Mutating a nanobody against an Acetobacteraceae aspartyl-tRNA synthetase

The site on this aspartyl-tRNA synthetase from Acetobacteraceae posed a problem of mixed chemistry. Its strands and loops offered backbone groups to hydrogen bond with, aromatic and aliphatic side chains to cover, and both acidic and basic residues. A nanobody had to meet these together, burying nonpolar surface without stranding a charge.

Target sequence, possibly one domain of the protein: MPAPAPAEPPPPPIGPVTQLPLPRFASLRAEEVNLRAGPGTRYPIEWTYQRRDLPVQIVREFELWRRIKDMEGTEGWVHQSNLTGRRNLVVTGEERVLRRRPEESGAVVARLQPGVLGRIRLCATGETWCEVQVGEHRGWLRRGDFFGAMPGEEVK

Starting nanobody: QVQLQESGGGLVQPGGSLRLSCAASGLTISKYMVSWYRQAPGKERELVATTLRSSSETQYADSVKGRFTISRDNAKNTVSLQMNSLKPEDTAVYYCNLKWKDLFSPKKYWGQGTQVTVSS

This is the structural model for those sequences.
């Protein structure tokens, strides 16, 4: 009974609308973002995100619509106006340690629970540690401790 | 604890009307997307209508457009489905559904359902 869903070919390496890489990280711009079954308002809303700044991967582009993938693997379409290029992170898994230096021996700045949002300040190409800002705390966090950056990706 | 309670179902003649209601406890329903689904015997559950935090954005299955209206009553913490011009093919159990995603596990809640029967 619902409108037929389009076929889902593999994502291309470059977005045909923006000419930016796919997949790539972006963040939700609004406190409520509708995730739809297809690229258009005629398609049913499958989920509503209730969290501004949540990082998501853009995996496809079509006109004003972007297919995104969240940290749980859920995919769907959102209007491009609901996305921002600002680079955020969300802490995943278990309690993680934000450190003063990019090494395991670095002094503890804060302990971060899963689900905490922050900003990525810098990830150097191929480095394990990224400099991040979480609330008032600035420090270093391993790439494996959060969702928000591709493996090895440089984030400036 | 979140609970959803549907009401308003019953037996009605073709062309008649019914108003279903979904009352929520354990949360403020106006903050969330709410959907009505229905399931006829031997068929898969299908989406009927969806409303967001405001009534300005709603969606309807093609089979019910123009006949069904979803609405909120924030004071009563309820969502309603006004069903007009009912047809025998509208016969089903109707379910209220609440779901959203945030920083933790996705949340999804179903009511127990209310039977709507349209027959002579």

All structures and outcomes here were computed, and none was checked by experiment. Residues are numbered sequentially along each chain, with no antibody numbering scheme. Each step mutated the reference, meaning the best design up to that point.

Step 1. With Q59W and K101Q, predicted affinity declined relative to the reference. The binder's Gln59, in CDR2, had hydrogen bonded to the backbone of target Tyr43 and Ile45 and rested against Pro44. Its Lys101, in CDR3, had lain against target Trp47, Tyr49 and Thr74, formed salt bridges with Asp70 and Glu72, and hydrogen bonded to Thr74, while its backbone paired with that of Thr48 and Gln50. The variant had no reliable pose. Glutamine cannot form salt bridges and tryptophan lacks the amide of Gln59, so either mutation could have been responsible.

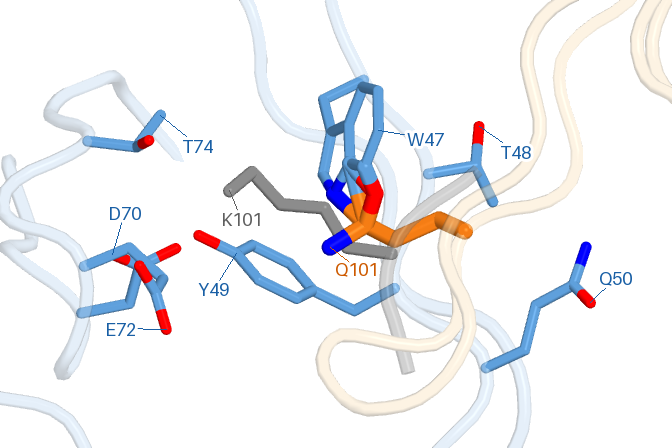
K101Q beside target Trp47, Tyr49, Asp70, Glu72 and Thr74, with the old side chain gray, the new one orange and target residues blue. Throughout, dashed lines are the polar contacts of just the one model drawn; some don't hold up in repeat predictions, and the text doesn't count them.

Step 2. For E57W with W100H, the predicted direction of binding was downward. Binder Glu57 in CDR2 had formed a salt bridge with target Arg36, and binder Trp100 in CDR3 had leaned on target Gln50. No dependable placement emerged for the variant. One mutation removed the charge that complemented the arginine and the other shrank an aromatic surface, but their effects could not be separated. The starting design remained the reference.

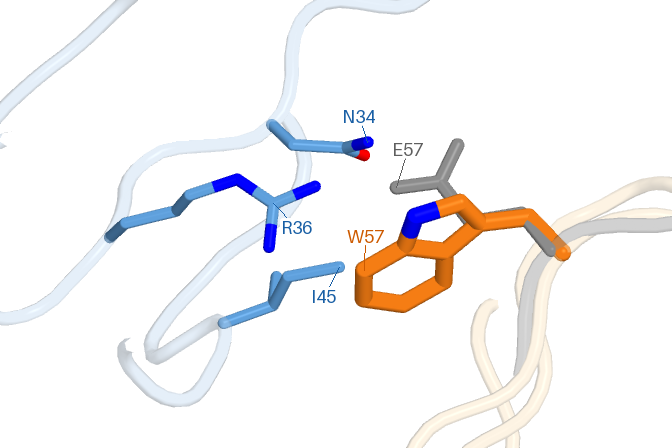
E57W near target Asn34, Arg36 and Ile45, with the variant laid onto the earlier design's pose.

Step 3. The modelled interface for L52F with K101Q was likely worse than that of the reference. Binder Leu52 in CDR2 had sat against target Asn34 and Ile45, where a rigid phenyl ring might have been harder to accommodate. Glutamine at binder position 101 again removed the positive charge facing target Asp70 and Glu72. The variant's position was too uncertain to read contacts from. Sharing K101Q with step 1 made that mutation a suspect, though it was not tested alone.

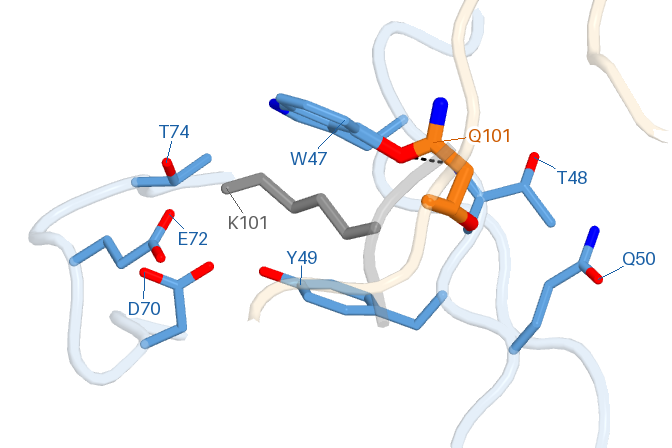
K101Q among target Trp47, Thr48, Tyr49, Gln50, Asp70, Glu72 and Thr74.

Step 4. The binder bearing Q59R was predicted to stick to the target less well than the reference. This single mutation replaced the neutral amide that had hydrogen bonded to the backbone of target Tyr43 and Ile45, and the complex no longer settled into a trustworthy arrangement. Arginine can donate hydrogen bonds, but it is longer and cannot accept them through its side chain. Its charge may also have been unwelcome near target Arg36.

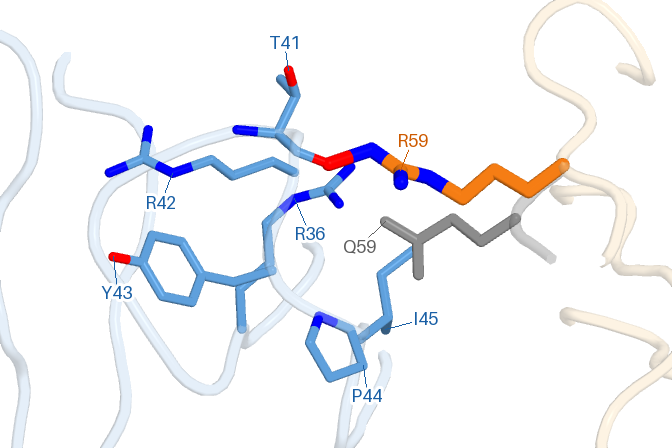
Q59R beside target Arg36, Tyr43, Pro44 and Ile45.

Step 5. The Q59F and K99F variant was expected to bind less tightly than the reference. Binder Lys99 in CDR3 had hydrogen bonded to the backbone of target Glu46 and lain along Trp47. Phenylalanine could in principle cover a tryptophan or proline, but it offers no side-chain hydrogen bond at either position, and no credible pose was found. Tryptophan, arginine and phenylalanine at binder position 59 had now all appeared in poorer variants, consistent with a preference for the slimmer amide, although only arginine was isolated.

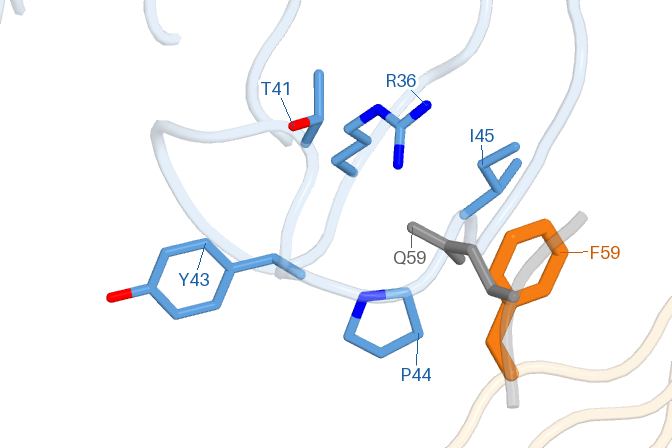
Q59F near target Arg36, Thr41, Tyr43, Pro44 and Ile45.

Step 6. Introduced into this binder, D102G was a predicted setback for binding. Binder Asp102 in CDR3 had made no consistent contact with the target, yet the glycine variant could not be placed with confidence. Lost contacts therefore did not explain the result. The residue sat between binder Lys101 and Leu103, both of which engaged the target, so a more flexible backbone there may have unsettled its neighbours.

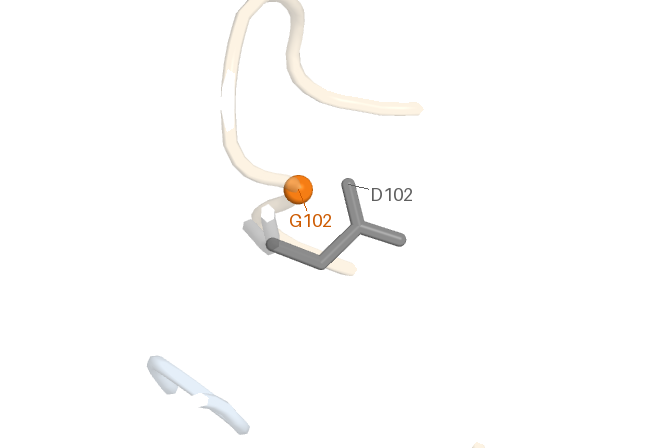
D102G, with no target residue close enough to be drawn.

Step 7. Computed affinity fell with M33S relative to the reference. Binder Met33 in CDR1 had rested on target Ile45, pairing a flexible nonpolar chain with a branched hydrocarbon. With serine, the binding geometry was left unresolved. A short polar side chain probably could neither reach nor cover the isoleucine, and because the mutation came alone, it argued for keeping nonpolar bulk here.

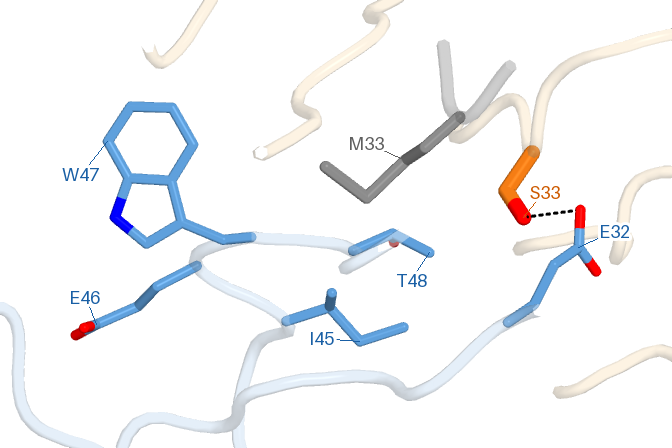
M33S facing target Glu32, Ile45, Glu46, Trp47 and Thr48.

Step 8. Y32F with R53Y moved predicted binding downward. Binder Tyr32 in CDR1 had only grazed target Gln50, while binder Arg53 in CDR2 had lain against target Glu32. The pair removed a hydroxyl from one position and put a broad, neutral ring beside the acid at the other. The variant yielded no convincing pose, and neither mutation could be blamed individually. The reference was still the starting design.

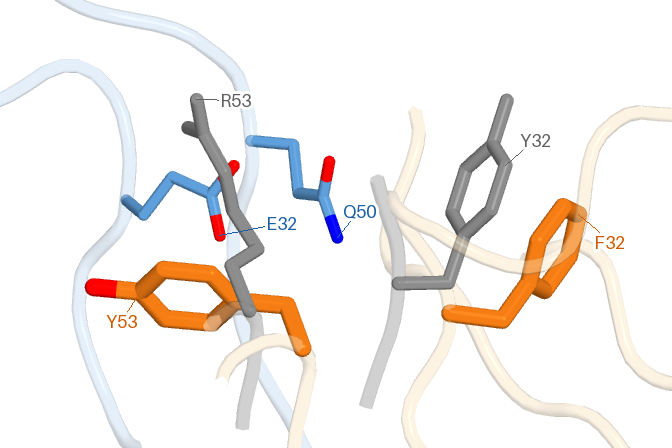
R53Y and Y32F with target Glu32 and Gln50.

Step 9. The computed interface for W100T was likely poorer than that of the reference. The indole of binder Trp100 had given target Gln50 a wide, flat surface to rest against, and the threonine variant had no well-defined placement. Threonine is small and branches close to the backbone, so it probably could not supply that surface. The histidine in step 2 fitted the same reading, though it had come with a second mutation.

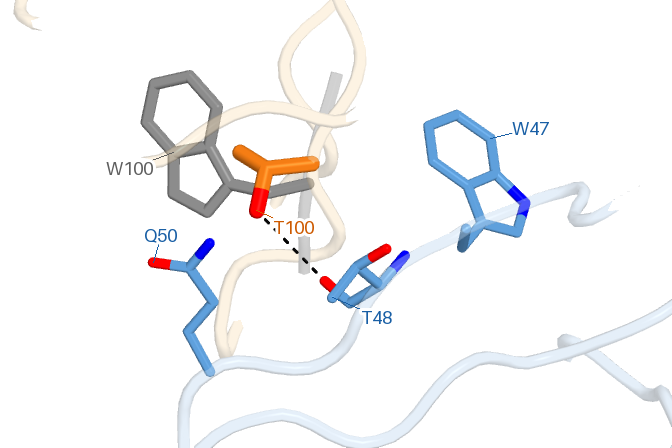
W100T next to target Trp47, Thr48 and Gln50.

Step 10. Carrying F104N and S105P, the binder was modelled as holding the target less well than the reference. In CDR3, Phe104 had covered target Pro114 and Gly115, and Ser105 had just brushed target Glu72. The variant's pose was unreliable. Asparagine gave up a nonpolar ring, while proline restricted the loop and removed a backbone NH. Either change might have disturbed this part of CDR3.

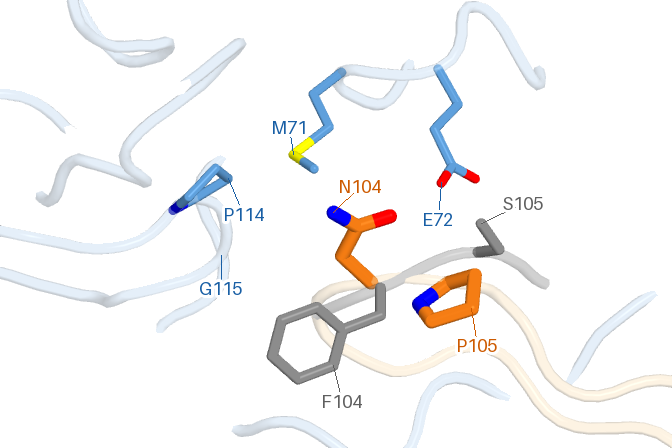
F104N and S105P near target Met71, Glu72, Pro114 and Gly115.

Step 11. The R53N and K101S variant was expected to bind more weakly than the reference. Asparagine shortened the binder side chain beside target Glu32. Serine at binder position 101 had neither the length to lie along target Trp47 and Tyr49 nor the charge to pair with Asp70 and Glu72. No secure pose resulted. This echoed the other variants lacking Lys101, so it said little about asparagine at position 53.

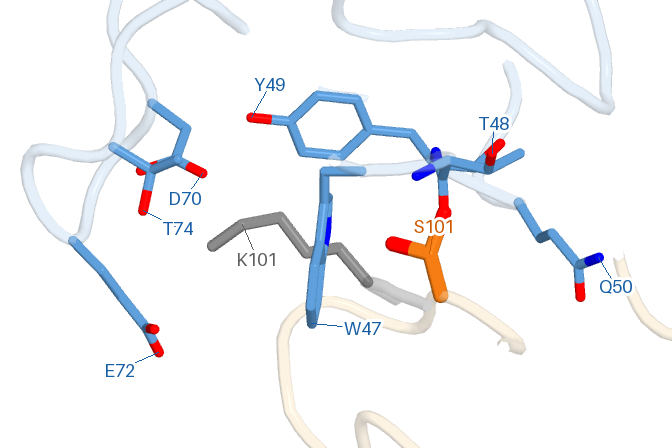
K101S among target Trp47, Tyr49, Asp70, Glu72 and Thr74.

Step 12. On its own, R53S was a predicted improvement for binding. Binder Arg53 had lain against target Glu32 without a salt bridge, whereas Ser53 formed a hydrogen bond to it. A small hydroxyl can make a directed bond to a carboxylate without the cost of immobilizing a long, flexible side chain, which may explain the gain. R53S was carried forward in the new reference.

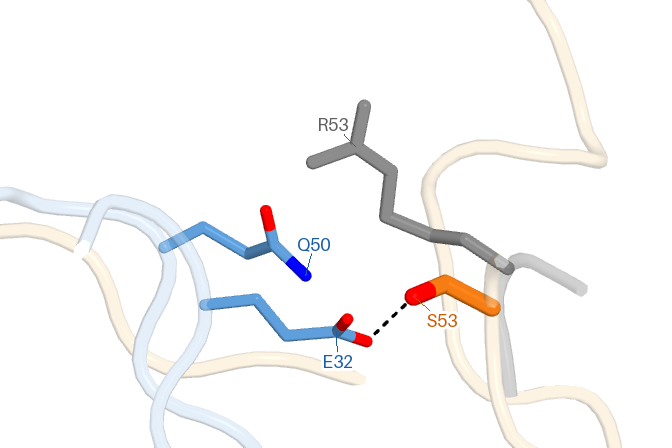
R53S with target Glu32 and Gln50.

Step 13. With S105G and K108D, predicted affinity improved greatly over the reference. In that reference, binder Ser105 had made a backbone hydrogen bond to target Glu72, and binder Lys108, also in CDR3, had touched target Trp47. Afterwards Gly105 only skimmed Glu72 and Asp108 had no persistent target contact. Both positions lost contact, so the contacts did not account for the gain. Glycine may have let the loop relax, or aspartate may have eased repulsion in a lysine-rich CDR3. Neither was tested alone, and both were carried forward.

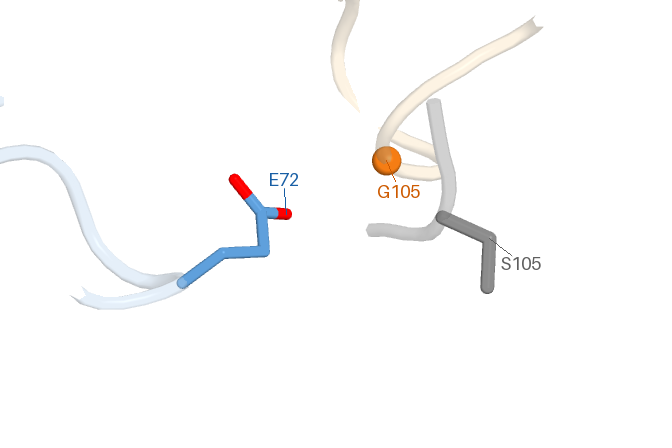
S105G beside target Glu72.

Step 14. For the reversion S53R, the computed direction of binding was downward. Binder Ser53 had hydrogen bonded to target Glu32, and the restored arginine both lay against that residue and formed a salt bridge with it. Even so, serine was preferred, as in step 12. An exposed salt bridge competes with water, and this one may not have repaid the cost of ordering and fitting the arginine. Ser53 stayed.

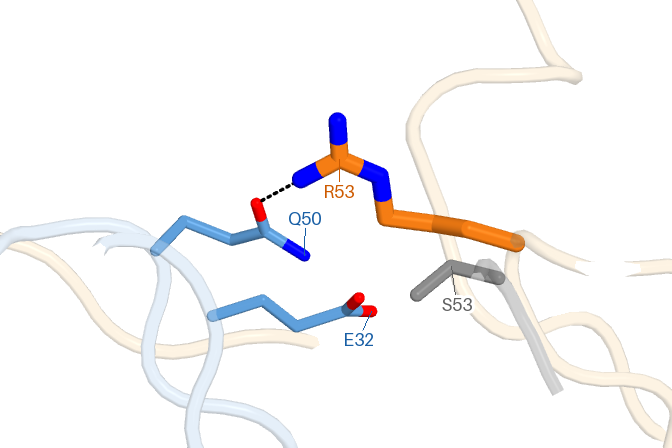
S53R with target Glu32 and Gln50.

Step 15. The predicted interface for S53R with D102G was likely far worse than that of the reference. Binder Arg53 rested against target Glu32 with neither the serine's hydrogen bond nor a salt bridge. Binder Asp102 had lightly touched target Gln50, Arg51 and Leu54, while Gly102 kept no lasting contact, and binder Leu103 lost its contact with target Leu117. The drop exceeded that for S53R alone, suggesting that D102G added to it. Together with step 6, this pointed to Asp102 supporting the loop's shape. Neither mutation was kept.

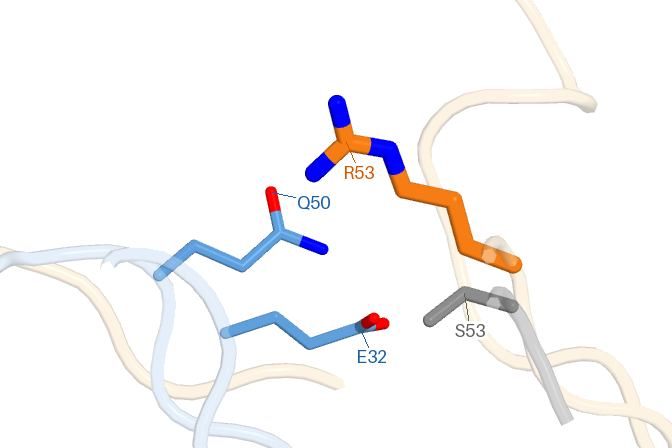
S53R near target Glu32 and Gln50.

Step 16. The binder bearing Y32A was predicted to grip the target less well than the reference. By then binder Tyr32 lay properly against target Gln50, and alanine made no sustained contact in its place. The neighbouring binder Lys31 gained a contact with Gln50, but this apparently did not make up for the missing ring. Tyr32 was retained.

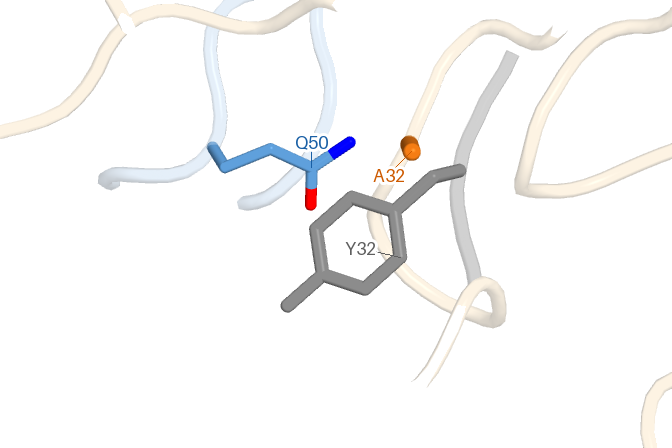
Y32A beside target Gln50.

The overall best design was the reference from step 13, carrying R53S, S105G and K108D. It was predicted to bind far better than the starting nanobody, with moderate confidence in the modelled interface.

Final nanobody: QVQLQESGGGLVQPGGSLRLSCAASGLTISKYMVSWYRQAPGKERELVATTLSSSSETQYADSVKGRFTISRDNAKNTVSLQMNSLKPEDTAVYYCNLKWKDLFGPKDYWGQGTQVTVSS

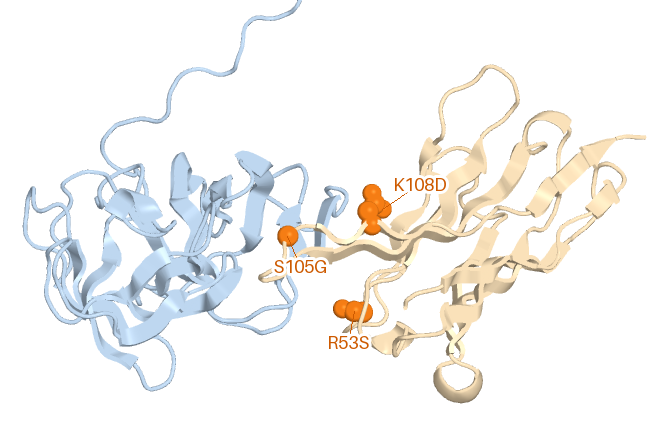
The whole final complex, with the target pale blue, the binder pale orange and the side chains that differ from the start as orange spheres.

The predictions favored an interface centred on binder Lys101, whose long chain lay against target Trp47 and Tyr49, whose charge met Asp70 and Glu72, and whose backbone paired with Thr48 and Gln50. Every variant replacing it fared worse, though always with a second mutation present. Beside it, binder Lys99 hydrogen bonded to the backbone of target Glu46 and joined binder Pro106 against Trp47. Target Gln50 favored large aromatic neighbours at binder positions 32 and 100, and also hydrogen bonded to the backbone of binder Lys31. Nonpolar side chains covered the rest, with binder Met33 and Leu52 on target Ile45, and binder Leu103 on target Arg51, Leu54 and Leu117.

Opposite target Glu32, the predictions favored a small hydroxyl at binder position 53 over arginine, even when arginine formed a salt bridge. They also favored Gly105 and Asp108 as a pair, for reasons the contacts left unclear. They disfavored shrinking binder Tyr32, Met33 or Trp100, putting glycine at 102, and enlarging Gln59, although Gln59 was not among the final design's contacts.